The binder covered a largely helical surface of a phage tail tube assembly chaperone from Lactobacillaceae, where hydrophobic side chains lay among acidic and other polar ones. The starting design, a 66-residue minibinder, met it with two helices and their connecting loop. All structures and outcomes were computational predictions, untested by experiment.

Target: MADIKYKIDGVMTKLATFKQSFRNQKKAFAYQASIADLESTMDELSDKEQILMYSSVGDKQIDFLADILKLDDDQKDKLEDLSFEEISEHVNYIVERIMGKTDKEIKEDAEKAEQEESGLTEQ

Starting binder: SEEAEEELEEFIREFNSEAKEVSDEFKKKAESGDFSIDDGLAYNRFLREFFKSFAQMLSFYKKLLQ

Each mutant was built on and compared with the incumbent, the best design up to that point. All edits were to the binder.

## Mutant 1

Together, K20R, D24S and Y43L pushed predicted binding downward. In helix 1, Lys20 had touched target Ser40 and Asp43, and Asp24 had hydrogen-bonded to that serine; in helix 2, Tyr43 had covered target Gln32 and Ala36. The mutant could not be placed reliably, leaving its contacts unknown.

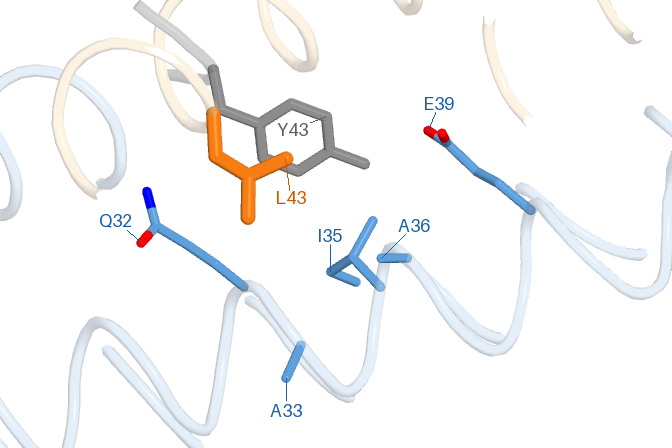
Y43L near target Gln32, Ala36 and Glu39, with the old side chain gray, the new one orange and target residues blue. These views use one predicted model apiece and draw its polar contacts as dashes; only those that persist from model to model count as bonds in the text.

## Mutant 2

One would expect the K20R, R45D, F51Y variant to bind about as tightly as the incumbent. Arg20 formed a salt bridge with target Asp43, but position 45 merely exchanged one like-charge neighbor, target Lys101, for another, Glu96. Tyr51 kept target Val57 and Phe84 while trading Ser88 for Tyr54. The starting design stayed.

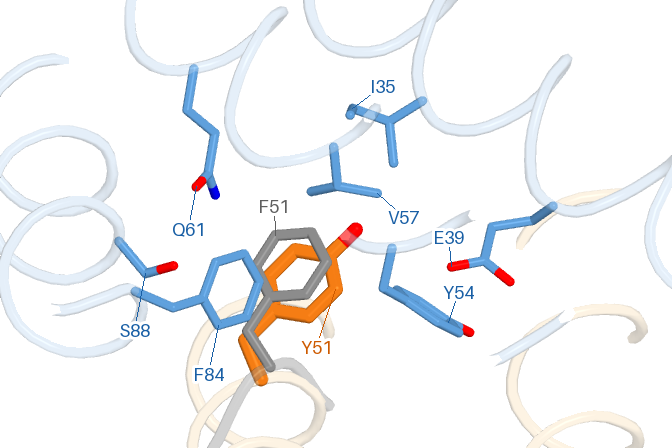
F51Y among target Tyr54, Val57, Phe84 and Ser88.

## Mutant 3

G40S appeared beneficial to predicted binding and was carried forward. Gly40, in helix 2, had offered only a backbone hydrogen bond to target Gln32. Serine kept it, added a side-chain bond to the same glutamine and touched target Phe29 and Met99, suggesting room for a small polar group.

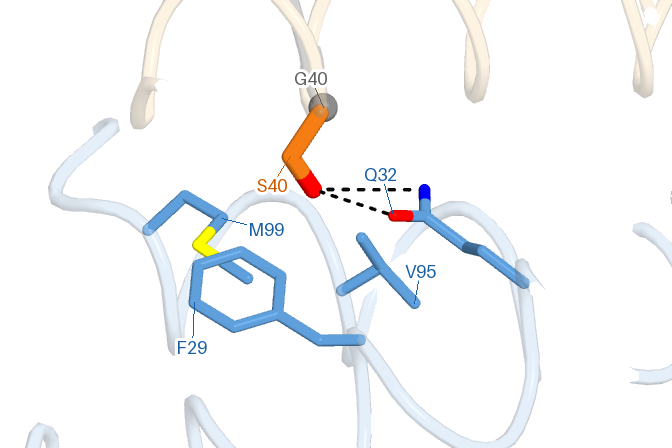
G40S beside target Phe29, Gln32 and Met99.

## Mutant 4

F35S, I37F and L41A drove predicted binding sharply downward. Loop residue Phe35 had rested on target Phe29, Ile37 on target Met99, and Leu41 on target Glu96, Met99 and Lys101. Reshaping this hydrophobic cluster may have unseated the binder, but no dependable complex emerged.

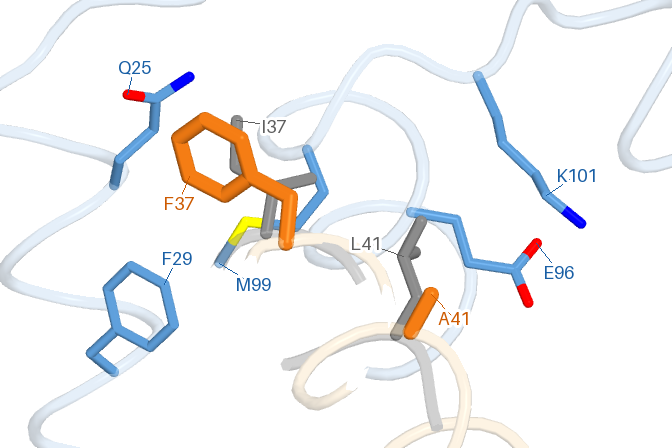
I37F and L41A near target Phe29, Glu96, Met99 and Lys101.

## Mutant 5

The F26Y, L41I variant would be expected to bind more weakly than the incumbent. Tyr26 added a hydrogen bond to its existing contact with target Gln32, while Ile41 held target Met99 and Lys101 but lost Glu96. Isoleucine's branching may have fitted less well; new salt bridges from binder Arg45 to target Glu96 and Asp109 did not rescue the pair.

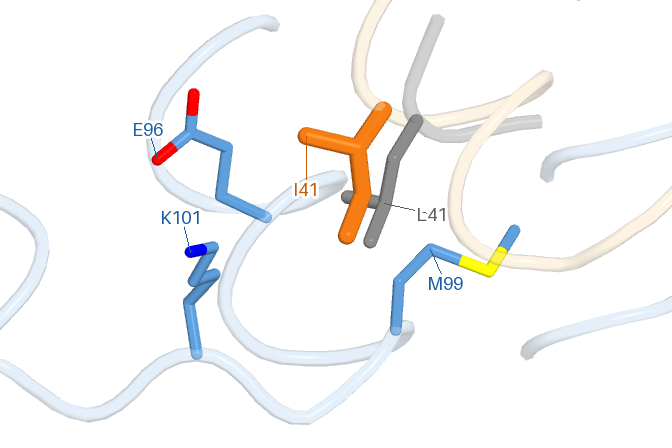
L41I beside target Glu96, Met99 and Lys101.

## Mutant 6

L47K appeared detrimental to modelled binding. Leu47, in helix 2, had lain against target Ile35. The mutant's placement was uncertain, but a charge probably suited that hydrophobic contact poorly.

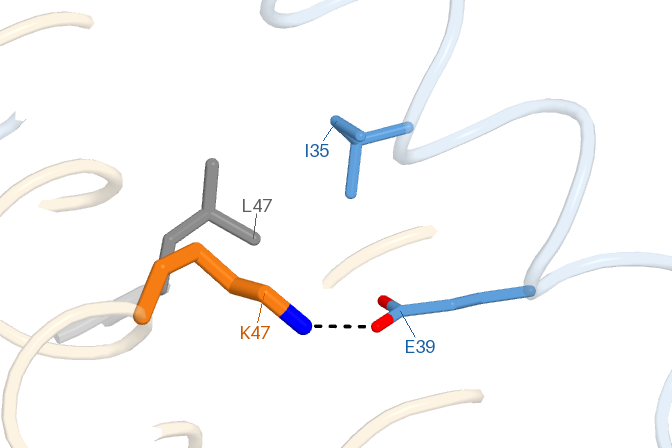
L47K near target Ile35 and Glu39.

## Mutant 7

L58M moved predicted binding essentially nowhere and was not kept. Late in helix 2, methionine touched target Ile51 as leucine had, one aliphatic side chain apparently standing in for another.

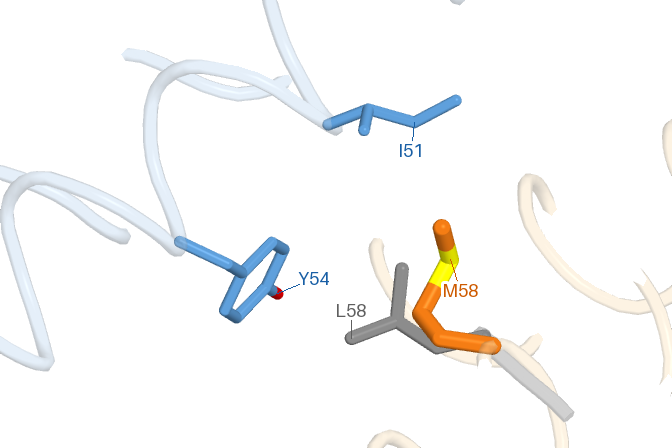
L58M beside target Ile51 and Tyr54.

## Mutant 8

One would expect the F15K, F35A variant to bind more tightly, and it became the incumbent. Position 15, in helix 1, made no persistent target contact before or after. Ala35 still touched target Phe29, so the loop seemed not to need a ring there. The contacts did not explain the gain.

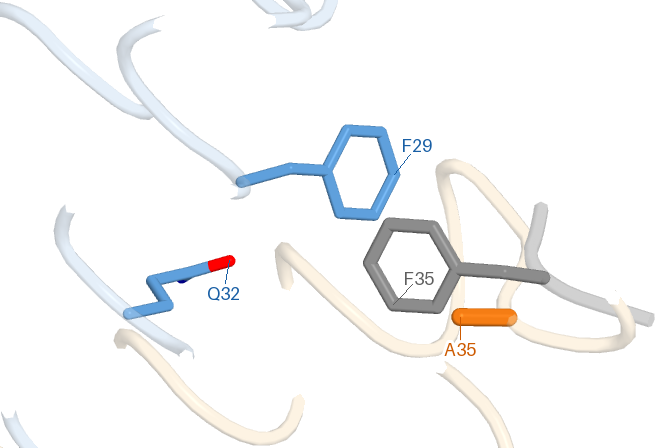
F35A near target Phe29 and Gln32.

## Mutant 9

F50H, F54M and L58Y, all in helix 2, appeared jointly beneficial to predicted binding and were retained. His50 hydrogen-bonded to target Glu39, which phenylalanine had only touched, and Met54 preserved the contact with target Tyr54. Tyr58 extended from target Ile51 to Tyr54 and Gln50, hydrogen-bonding to the glutamine. Giving these polar groups partners plausibly helped.

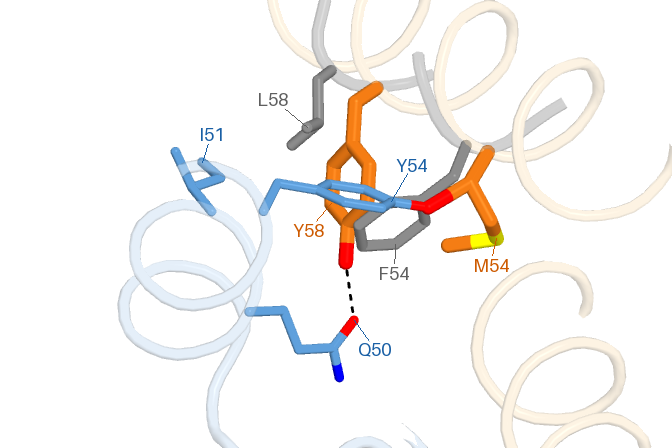
L58Y and F54M against target Gln50, Ile51 and Tyr54.

## Mutant 10

K28N, F51W and Y61R pushed predicted binding upward and joined the incumbent. Position 28 stayed clear of the target. Trp51 kept the phenylalanine's contacts with target Tyr54, Val57, Phe84 and Ser88, reached Ile35 and Gln61, and hydrogen-bonded to Glu39. Arg61 turned a hydrogen bond with target Asp47 into a salt bridge. Fuller packing, charge pairing or both may have contributed.

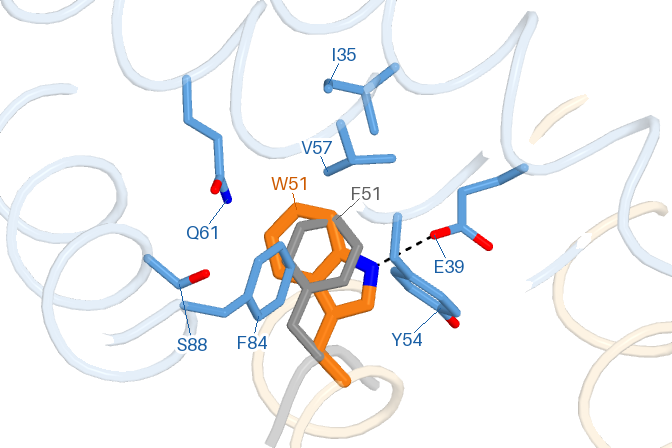
F51W among target Ile35, Glu39, Tyr54, Val57, Phe84 and Ser88.

## Mutant 11

The H50W variant would be expected to bind far more weakly than the incumbent. Tryptophan touched target Glu39, Met42 and Tyr54 but gave up histidine's hydrogen bond to Glu39. Neighboring binder Trp51 lost target Ile35 and Tyr54, suggesting that the added bulk disturbed its fit.

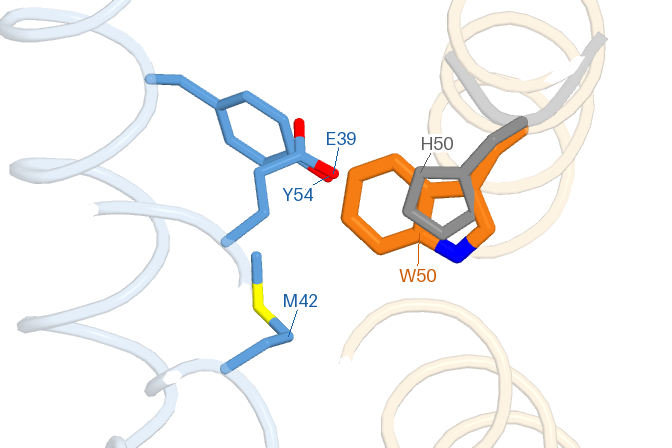
H50W beside target Glu39, Met42 and Tyr54.

## Mutant 12

N16P appeared severely detrimental to predicted binding. Proline touched target Met42 and Asp43 just as asparagine had, so those contacts did not account for the drop. Lacking a backbone amide hydrogen, it probably destabilized helix 1.

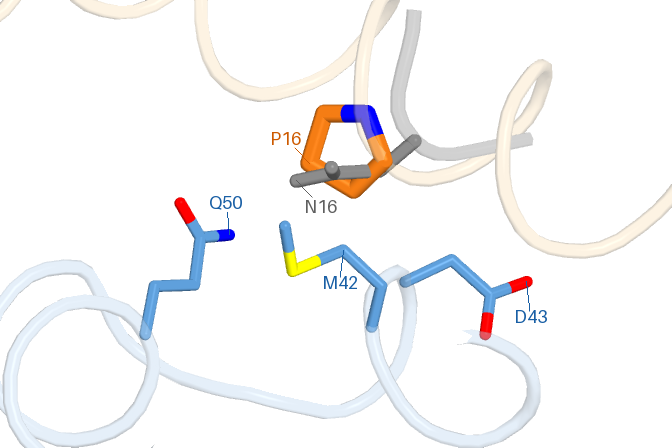
N16P near target Met42, Asp43 and Gln50.

## Mutant 13

N44R, L47Y and H50R sent computed binding downward. Arg44 gained a salt bridge to target Glu96 but lost asparagine's hydrogen bond to the backbone of target Asn92. Tyr47 extended from target Ile35 to Val57 and Glu39. Both it and Arg50 bonded to that glutamate, while binder Trp51 lost its hold on Glu39 and Ile35. The larger side chains may have crowded the tryptophan.

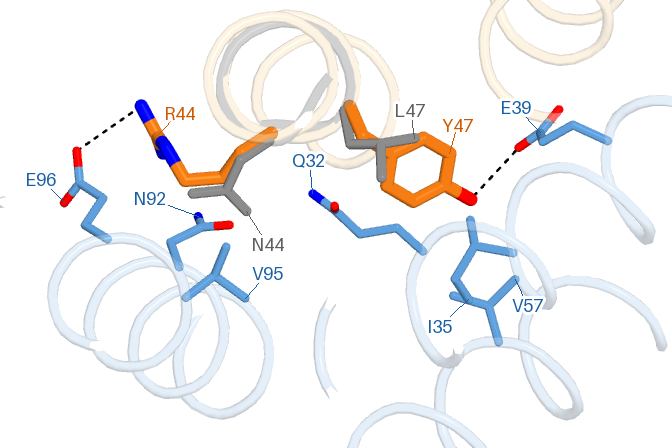
N44R and L47Y near target Ile35, Glu39, Asn92 and Glu96.

## Mutant 14

One would expect the K27R variant to bind about as tightly as the incumbent, which stayed. Arginine preserved lysine's salt bridge from helix 1 to target Asp37 and hydrogen-bonded to target Ser40. Either positive side chain seemed adequate.

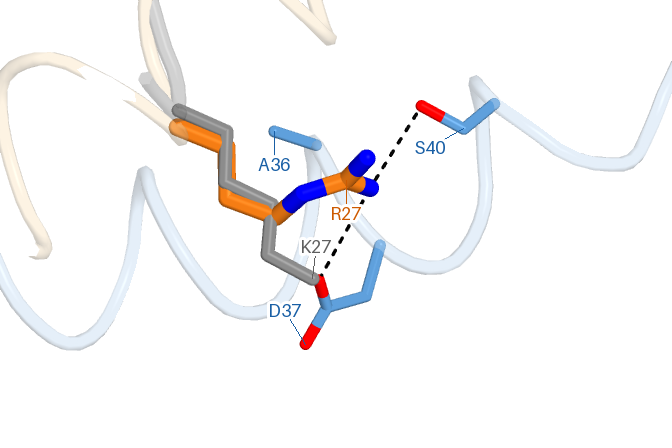
K27R beside target Asp37 and Ser40.

## Mutant 15

K27M, Y43S and R48T appeared highly detrimental to predicted binding. They removed the charges that had paired Lys27 with target Asp37 and Arg48 with target Glu89, along with the ring covering target Gln32 and Ala36. No trustworthy arrangement was found, and the losses could not be weighed separately.

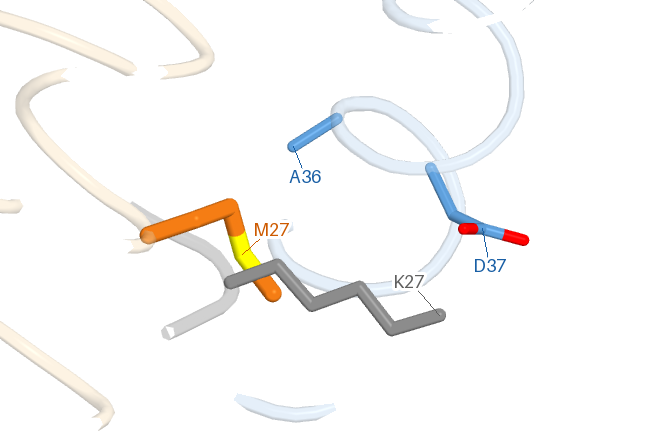
K27M near target Ala36 and Asp37.

## Mutant 16

E5L, F11K and A30V pushed predicted binding upward and were adopted. Positions 5 and 11 had no lasting target contact in either form. Val30 reached target Phe29 and Ala33, which alanine had not, and binder Asp24 regained its hydrogen bond to target Ser40. The added hydrophobic contact was a plausible cause, though it was not tested alone.

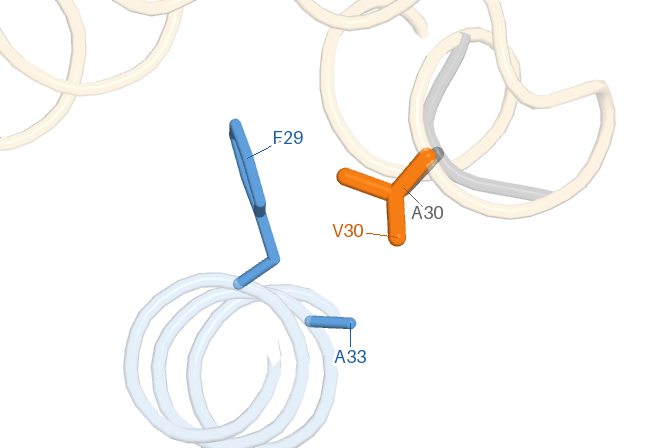
A30V against target Phe29 and Ala33.

## Mutant 17

The I12L variant would be expected to bind much like the incumbent, and it was not kept. Ile12, in helix 1, had only grazed target Gln50, and leucine made no consistent contact, as befitted a peripheral position.

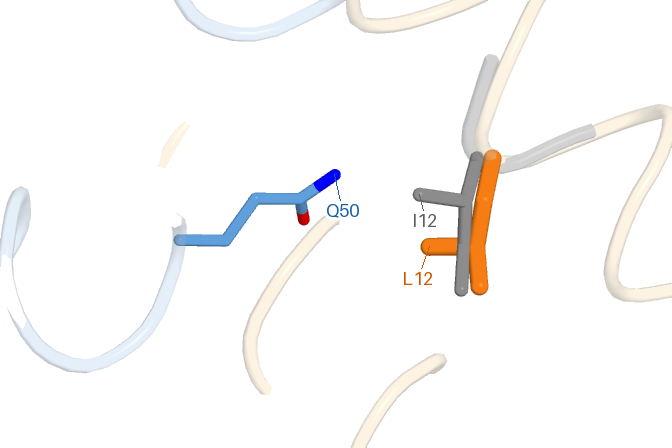
I12L near target Gln50.

## Overall design and target preferences

Mutant 16 was the best design, predicted to bind far better than the start. It carried E5L, F11K, F15K, K28N, A30V, F35A, G40S, F50H, F51W, F54M, L58Y and Y61R.

Final binder: SEEALEELEEKIREKNSEAKEVSDEFKNKVESGDASIDDSLAYNRFLREHWKSMAQMYSFRKKLLQ

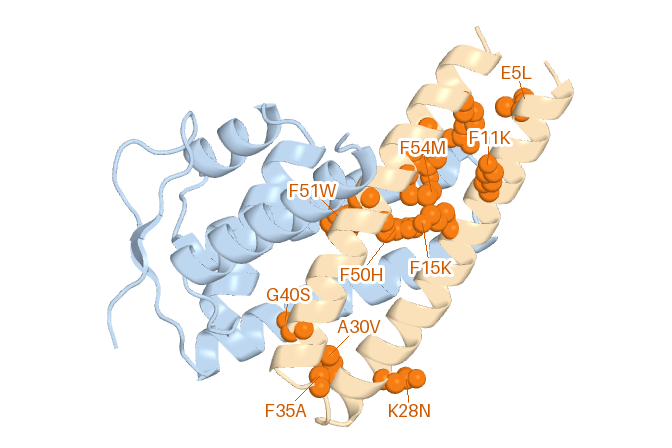
The final complex, with the target pale blue, the binder pale orange and side chains changed from the start as orange spheres.

The predictions favored hydrophobic contact from binder Leu47 to target Ile35, and from Trp51 to the pocket of target Ile35, Tyr54, Val57, Phe84 and Ser88. Near the loop, they favored small Ser40 bonding to target Gln32, Val30 and Ala35 on target Phe29, Ile37 and Leu41 on target Met99, and aromatic Tyr43 over target Ala36.

Polar target groups were matched by hydrogen bonds: binder His50 and Trp51 to Glu39, Asn44 to the Asn92 backbone, and Tyr58 to Gln50. Positive side chains at binder positions 27, 48 and 61 paired with target Asp37, Glu89 and Asp47. Most of these preferences rested on grouped edits. Single edits argued most directly for serine at 40, and against proline at 16, lysine at 47 and tryptophan at 50. Extra salt bridges did not ensure better predicted binding, especially where existing contacts were lost.